# Designing a minibinder for a DinB-like domain-containing protein from Bacteroidota

Target: MEFTLPASLEILERTPAVLSAMLTGLSDNWANGNEGANTWTPKEVIAHLIVCENTNWMPRVRIILSDERNKVFEPIGMDAHFEIAKSNSTDTLLTEFVRLRQKSITELRGFNLSEADFEKSAFHPKIAEVSLGQLIAAWVAHDLSHITQVSRTLAQQYKNEVGPFTEFLKILK

Starting binder: DEEEDDEELKALLEELQEAFEKFFKAMGGGGDDGSNQKPMTEEEKELYSAYEKAYRKFKERAKK

Predicted starting complex, target first:
Amino acid sequence: MEFTLPASLEILERTPAVLSAMLTGLSDNWANGNEGANTWTPKEVIAHLIVCENTNWMPRVRIILSDERNKVFEPIGMDAHFEIAKSNSTDTLLTEFVRLRQKSITELRGFNLSEADFEKSAFHPKIAEVSLGQLIAAWVAHDLSHITQVSRTLAQQYKNEVGPFTEFLKILK
Amino acid sequence: DEEEDDEELKALLEELQEAFEKFFKAMGGGGDDGSNQKPMTEEEKELYSAYEKAYRKFKERAKK
């Protein structure tokens, strides 16, 4: 499927609603579970998405579209999501993510981007030049990766309850 | 002058790439993609700080 901004926005606009539908009103046994040692809870995933909204996607969009001569992506936030998840309810995190994503999409639309703009780029110290189109496509895949992670984490809470069905349920393996 | 400035900027970019590479390897190759990362160790935090400093040095010089 070829990259377009309208197609990308179809997914980016929906991620907060998908996560809200999955997580709003769940009891603590669902909301605070993880996939095992050194894995995140659904709350930590939402908190990570919040940190990325503030330190990753839109900051990188702005750098690519800026007039700076030598564009290099900023470091992203790394550990901030643990404290954010610990200090806030699931509903507070979801409300904040809804708000931030709306703000991001509004700003992105406000640039009135042309096809030429998606070829503009900035430098990533490991993977070299990244175009605006590649960045937005990666943002879509990242959202879907974390939706998958939340689904997988919730499923893991029943790992010991599904009995013999573990044979057929790859999400639990 | 301009040629000397270009060489300085190239050197800072190489420093930034090296600092990121050390940080990336310490994190097991997953530090920028947001996968299931445990909290950074003190060594990983030091490498992250070195990476952030290299970025700021590059940005200040490139700002010109």

All structures and outcomes here are computed rather than measured, and real binding may differ.

## Round 1: Q17G+Q37K

The binder's Gln17, in helix 1, rests on target Phe123 and Pro125; its loop residue Gln37 hydrogen-bonds through its backbone to target Trp40. Are these changes predicted to be enhancing, neutral or detrimental for affinity?

Detrimental, so the starting design remains the incumbent. Lys37 still meets Trp40, but glycine only grazes Pro125, probably sacrificing useful packing.

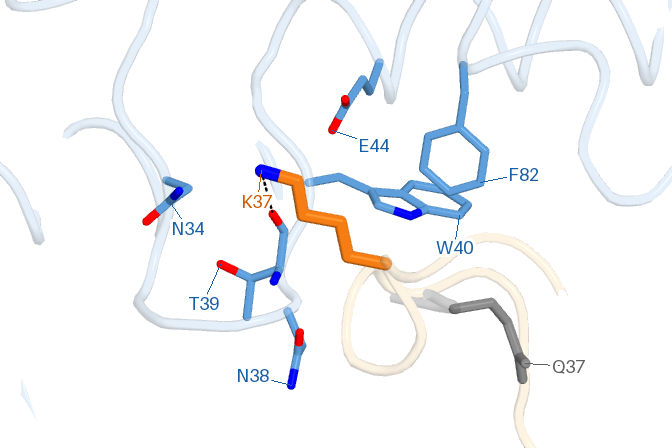
Q37K near target Asn38 and Trp40, with the old side chain gray, the new one orange and target residues blue. Only one of the repeated predictions is pictured each time, with dashes for its possible hydrogen bonds; a bond that most other predictions lack is treated as absent in the text.

## Round 2: L13K+F20Y+D33F+Y55F

In helix 1, Leu13 contacts target Phe123, and Phe20 target His124–Lys126. Loop Asp33 skims target His142 and His146; helix 2's Tyr55 covers target Val72–Pro75. Quick check on predicted binding: gain, loss or wash?

Gain, and a new incumbent. Phe33 settles against target Trp57, Ala138 and His142, while the others keep most contacts. Covering that largely nonpolar patch plausibly helps, though no change is tested alone.

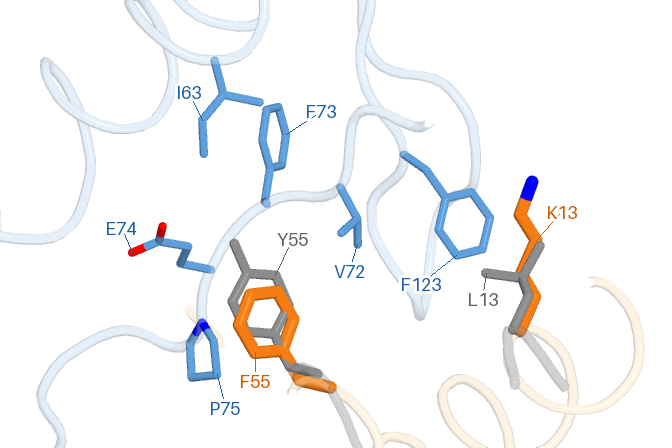
Y55F and L13K with target Val72, Pro75 and Phe123.

## Round 3: Q17F+D32E+F33S+K59L

Gln17 meets target Phe123 and Pro125, and Phe33 the Trp57 patch. Loop Asp32 bonds to target Arg60 and His124; helix 2's Lys59 pairs with target Glu68. Is predicted binding diminished?

Yes. Glu32 preserves its bonds, but Phe17 misses Phe123, and Ser33 and Leu59 disengage. Lost aromatic packing and a broken salt bridge are likely costs.

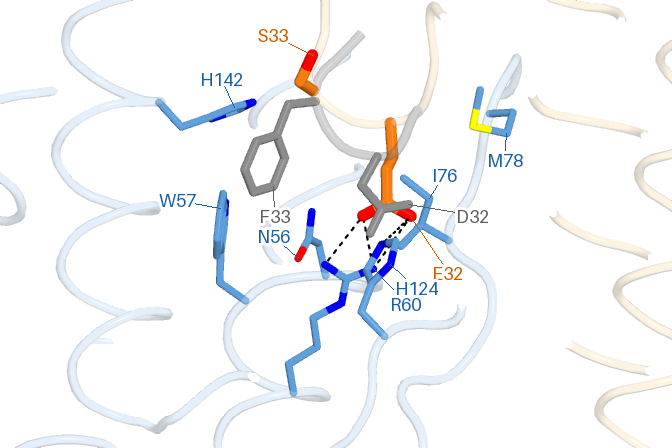
D32E and F33S near target Trp57, Arg60 and His124.

## Round 4: F33L+G34V+P39L+Y51L

In the loop, Phe33 occupies the target's Trp57 patch, Gly34 brushes target Trp40 and His48, and Pro39 meets target Phe82. Helix 2's Tyr51 touches target Pro75. How would you classify the predicted effect on affinity?

Strongly detrimental. Leu33 misses Ala138, but most contacts survive, leaving the size of the drop unexplained.

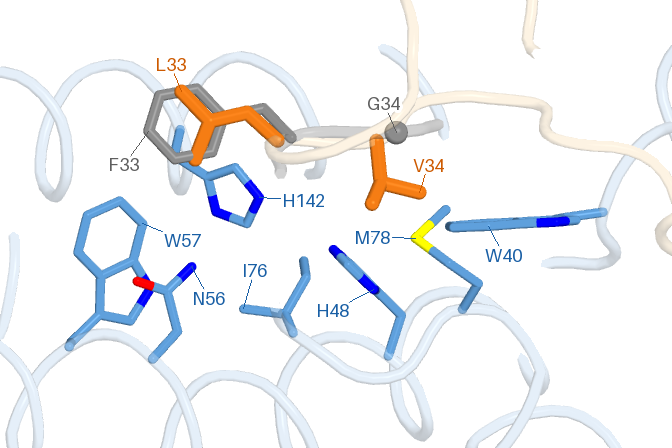
F33L and G34V near target Trp40, Trp57 and His142.

## Round 5: Q17I+F58Y

Gln17 lies against target Phe123 and Pro125, and helix 2's Phe58 against target Asn70 and Val72. Predicted gain, loss or wash?

Gain; this becomes the incumbent. Ile17 keeps both partners, Tyr58 keeps Val72, and binder Tyr48 regains target Pro75. Isoleucine may suit its nonpolar neighbors better than an amide, but either change could be responsible.

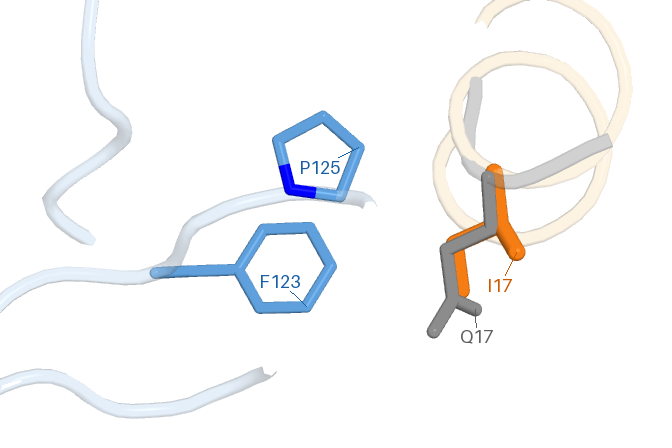
Q17I beside target Phe123 and Pro125.

## Round 6: I17V+Y20K+D32S+N36A

Ile17 and Tyr20 cover the target's Phe123–Lys126 stretch, Asp32 pairs with target Arg60, and loop Asn36 hydrogen-bonds to target Glu35, Trp40 and Gln149. Is modelled binding weakened?

Yes, severely. The binder cannot be placed reliably, so new contacts are unknown. Removing a ring, a salt bridge and hydrogen bonds together may be too much.

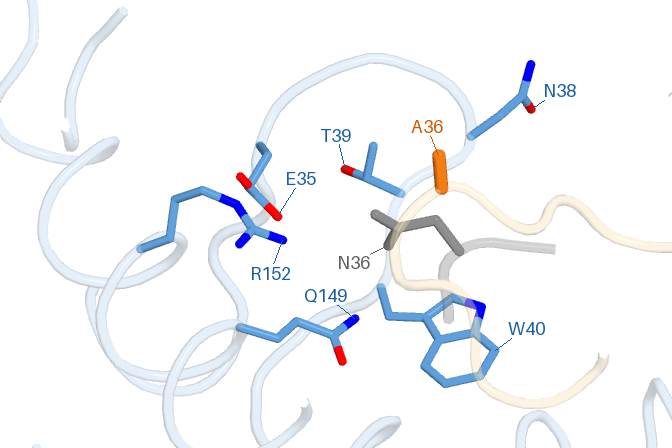
N36A near target Glu35, Trp40 and Gln149.

## Round 7: E2D+L16A+F23A+A62M

N-terminal Glu2 pairs with target Arg69. Helix 1's Leu16 and Phe23 touch target Pro125 and Met78, respectively; helix 2's Ala62 grazes target Arg69 and Asn70. Is the expected effect on affinity enhancing, neutral or detrimental?

Strongly detrimental. Met62 reaches Asn70, but the other changed residues lose contact. The alanines probably leave hydrophobic gaps.

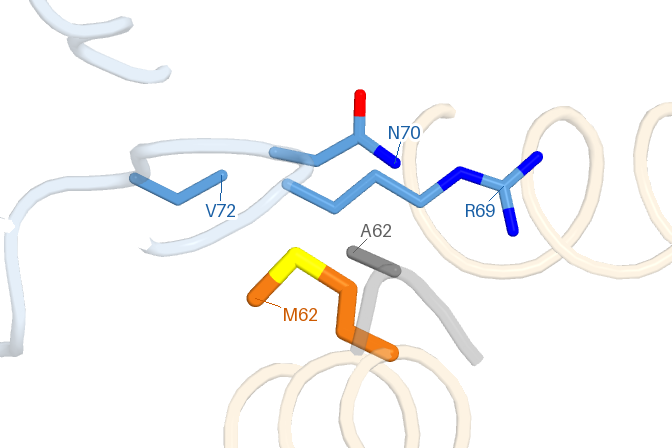
A62M near target Arg69, Asn70 and Val72.

## Round 8: L16F+I17S+G34P+E52D

Leu16 and Ile17 share target Pro125, with Ile17 also reaching Phe123. Gly34 skims target Trp40 and His48, and helix 2's Glu52 target Pro75. Does the prediction show a gain, loss or wash?

A loss, although Phe16 and Pro34 both add contacts. Ser17 gives up Phe123 and binder Tyr48 leaves target Pro75, perhaps outweighing those additions.

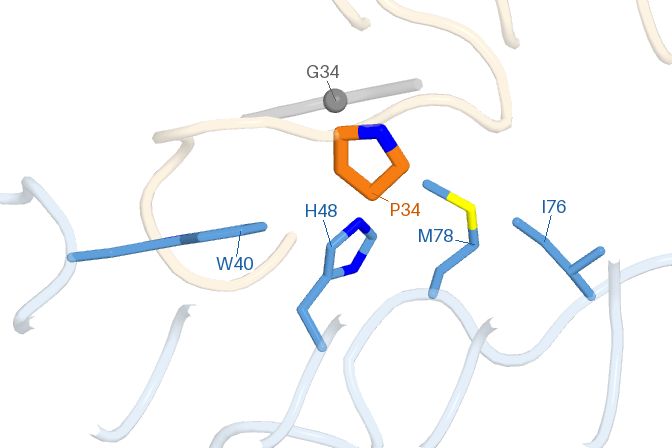
G34P near target Trp40, His48 and Met78.

## Round 9: D32E+G34A+N36D+K38P

Asp32 bonds to target Arg60 and His124, and Asn36 to target Glu35, Trp40 and Gln149. Gly34 brushes target Trp40, and loop Lys38 target Asn38. Is predicted binding diminished?

No, it is about level, and the incumbent stays. Glu32 retains its bonds. Asp36 sits near the like-charged Glu35, a cost perhaps offset by Pro38 meeting Asn38.

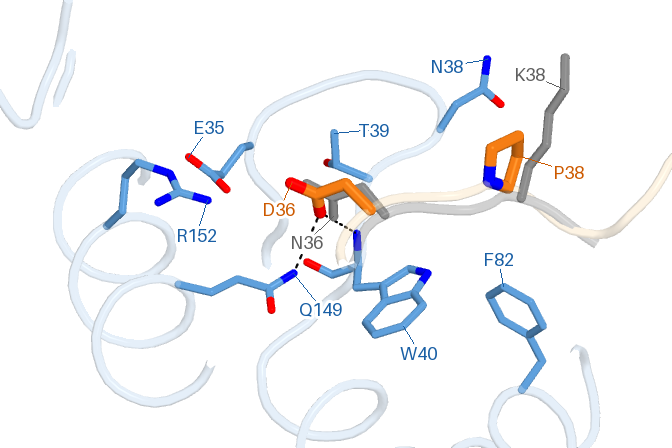
N36D and K38P near target Glu35, Asn38 and Gln149.

## Round 10: E21Q+N36A+Q37I+P39L

Helix 1's Glu21 pairs with target Lys126, Asn36 and Gln37 hydrogen-bond to target Trp40, and Pro39 touches target Phe82. How would you classify the computed effect on affinity?

Detrimental. Leu39 keeps Phe82, but neutral Gln21 loses the salt bridge, and Ala36 and Ile37 lose their hydrogen bonds. These polar losses may add up.

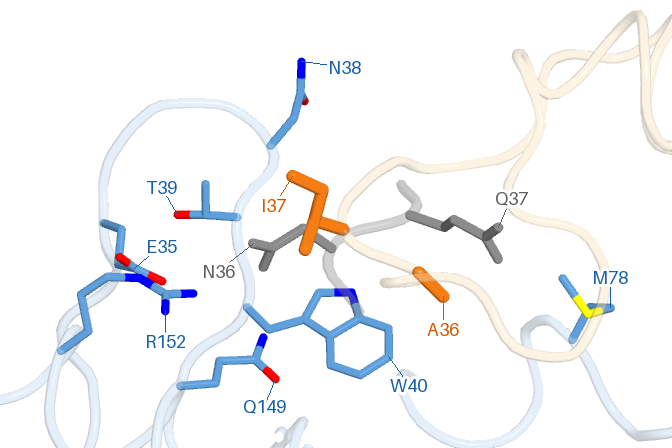
N36A and Q37I near target Thr39, Trp40 and Gln149.

## Round 11: D32E+G34A+N36G+K38A

Again Asp32 holds target Arg60, Asn36 bonds to target Glu35, Trp40 and Gln149, and Gly34 and Lys38 make only glancing contact. Expected gain, loss or wash?

Wash; the incumbent stands. Glu32 keeps Arg60, while Ala38 meets target Asn38 and binder Ser35 meets Trp40. Gly36 forfeits the hydrogen bonds, suggesting they are dispensable here.

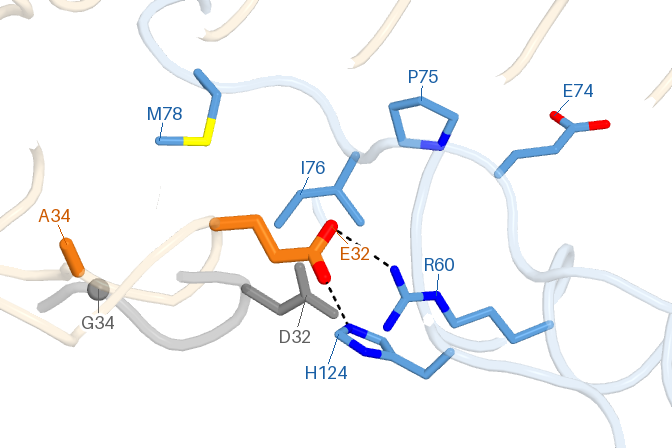
D32E and G34A near target Arg60, Ile76 and His124.

## Round 12: L9E+Q37L+Y48F+Y51F

Helix 1's Leu9 touches target Asn70, Gln37 bonds to target Trp40, and Tyr51 meets target Pro75. Helix 2's Tyr48 contacts target Pro75 and Met78 and hydrogen-bonds to Ile76's backbone. Does predicted binding suffer?

Yes, greatly. Glu9 takes over target Arg69 from binder Glu2, and Leu37 loses Trp40. Phe48, lacking a hydroxyl, cannot bond to Ile76, a plausible contributor.

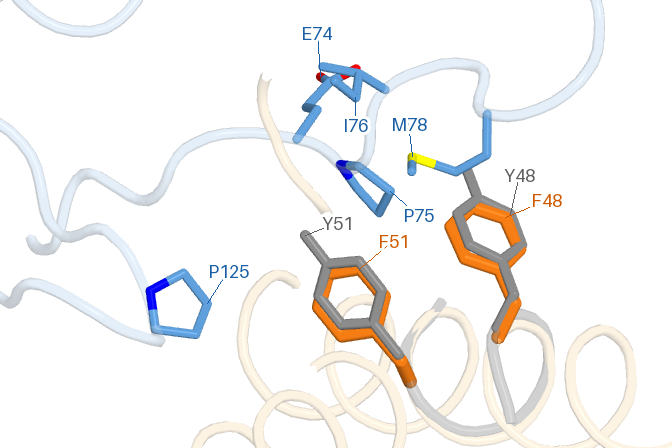
Y48F and Y51F near target Pro75, Ile76 and Met78.

## Round 13: E2K+F33R+Q37S+A62V

Glu2 pairs with target Arg69, Phe33 covers target Trp57, Gln37 bonds to target Trp40, and Ala62 grazes target Asn70. Enhancing, neutral or detrimental for modelled affinity?

Detrimental. Ser37 keeps the backbone bond and Val62 reaches Asn70, but Lys2 and Arg33 disengage, and binder Asp32 loses target Arg60. Positive charges probably fit poorly near these target arginines.

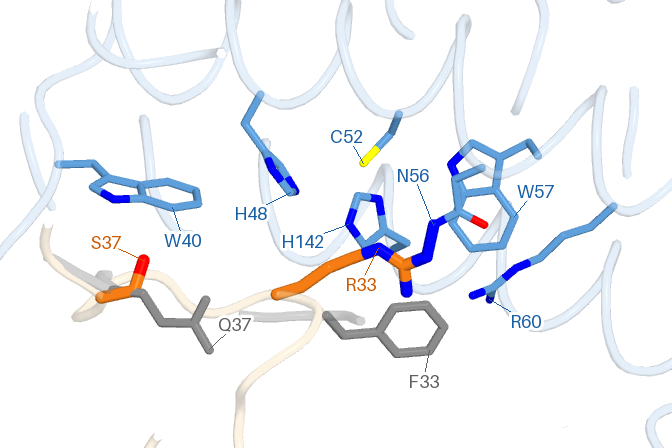
F33R and Q37S near target Trp40, Trp57 and Arg60.

## Round 14: K13H+N36S+Y48L+K59Y

Lys13 rests on target Phe123, Asn36 bonds to target Gln149, Tyr48 grips target Pro75, Ile76 and Met78, and Lys59 pairs with target Glu68. What is predicted: gain, loss or wash?

A large loss, with no trustworthy binding arrangement. Removing Tyr48 and Lys59 is suspect, but the cause cannot be assigned.

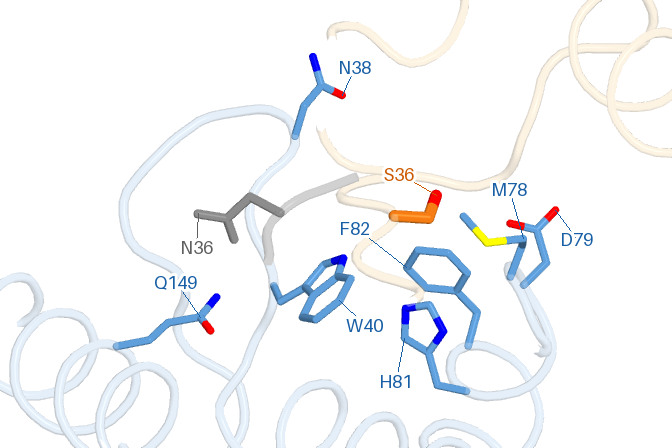
N36S, overlaid on the incumbent's pose, near target Asn38, Trp40 and Gln149.

## Round 15: K25Q+G34A+Q37Y+K38S

Helix 1's Lys25 has no lasting target contact. Gly34 skims target Trp40, Gln37 bonds to it, and Lys38 brushes target Asn38. Is predicted binding diminished?

No, it is enhanced, giving a new incumbent. Tyr37 keeps the backbone bond, nestles among target Trp40, Met78, His81 and Phe82, and hydrogen-bonds to Met78's backbone. Ser38 bonds to Asn38. Tyrosine's fit in this aromatic pocket is the likeliest reason, though it is not tested alone.

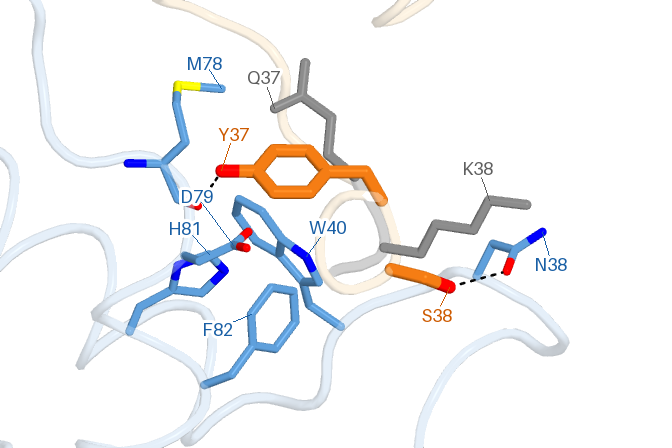
Q37Y and K38S near target Asn38, Trp40, Met78 and Phe82.

## Round 16: L16N+Y20F+E21A+Y37P

Leu16 and Tyr20 contact target Pro125, Glu21 pairs with target Lys126, and Tyr37 fills the target's Trp40 pocket. How would you classify the expected effect on affinity?

Strongly detrimental. Phe20 keeps its partners, but Asn16 loosens and Ala21 detaches. Pro37 touches only target Asn38; it empties the pocket and lacks a backbone NH, probably unsettling the loop.

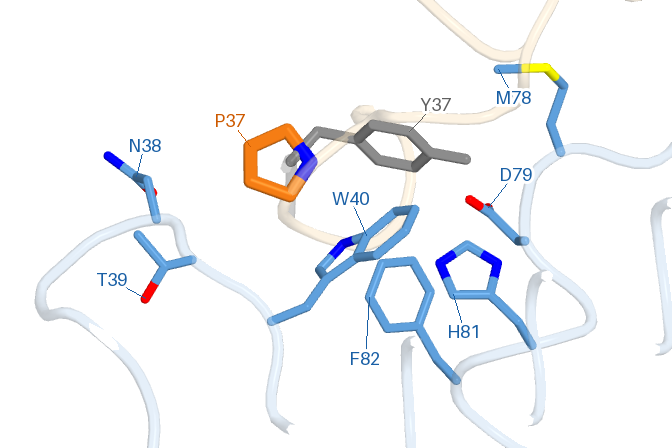
Y37P near target Trp40, Met78, His81 and Phe82.

## Round 17: E2Q+E3A+L16R+N36D

N-terminal Glu2 and Glu3 have no stable target contacts in this incumbent. Leu16 touches target Pro125, and Asn36 bonds to target Trp40 and Gln149. Predicted gain, loss or wash?

A large loss. Arg16 shifts to target Val72, binder Lys13 and Ile17 leave target Phe123, and Asp36 approaches target Glu35. Since round 9 tolerated Asp36, disrupted helix 1 packing seems the likelier cause.

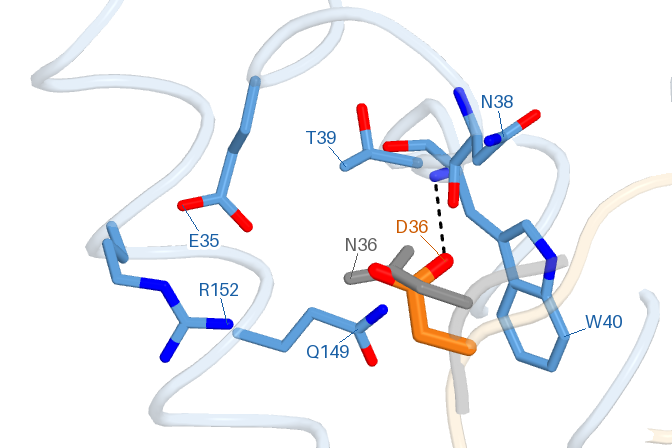
N36D near target Glu35, Trp40 and Gln149.

## What the target wants

The best design comes from round 15 and carries L13K+Q17I+F20Y+K25Q+D33F+G34A+Q37Y+K38S+Y55F+F58Y. It is predicted to bind far better than the start, with a confidently modelled interface.

Final binder: DEEEDDEELKALKEELIEAYEKFFQAMGGGGDFASNYSPMTEEEKELYSAYEKAFRKYKERAKK

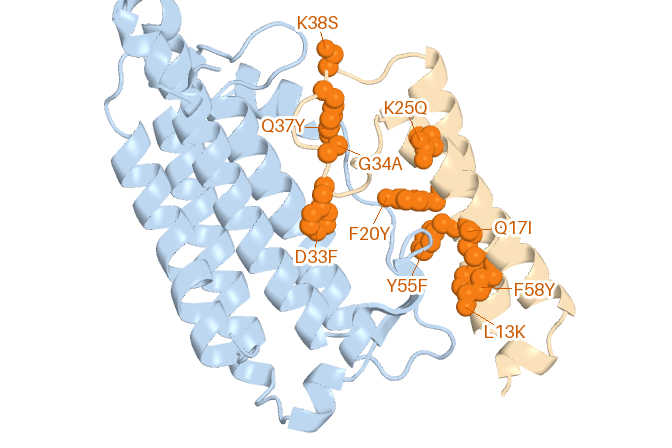
The final complex, with the target pale blue, the binder pale orange and changed side chains as orange spheres.

Because changes came in groups, individual preferences remain inferences. On helix 1, the predictions favor nonpolar Leu16 and Ile17 and an aromatic residue at 20 against target Phe123–Lys126, with Glu21 pairing with target Lys126 and Phe23 covering target Met78.

In the loop, they favor an acid at 32 for target Arg60, Phe33 against target Trp57, and Tyr37 in the target's Trp40 pocket. Binder positions 36 and 38 appear more forgiving. On helix 2, they favor aromatic rings along target Val72–Met78, including Tyr48 with its hydroxyl, and Lys59 opposite target Glu68.

They argue against tiny or polar residues at binder positions 16 and 17, replacing the rings at 33, 37 or 48, and removing the charges at 21, 32 or 59.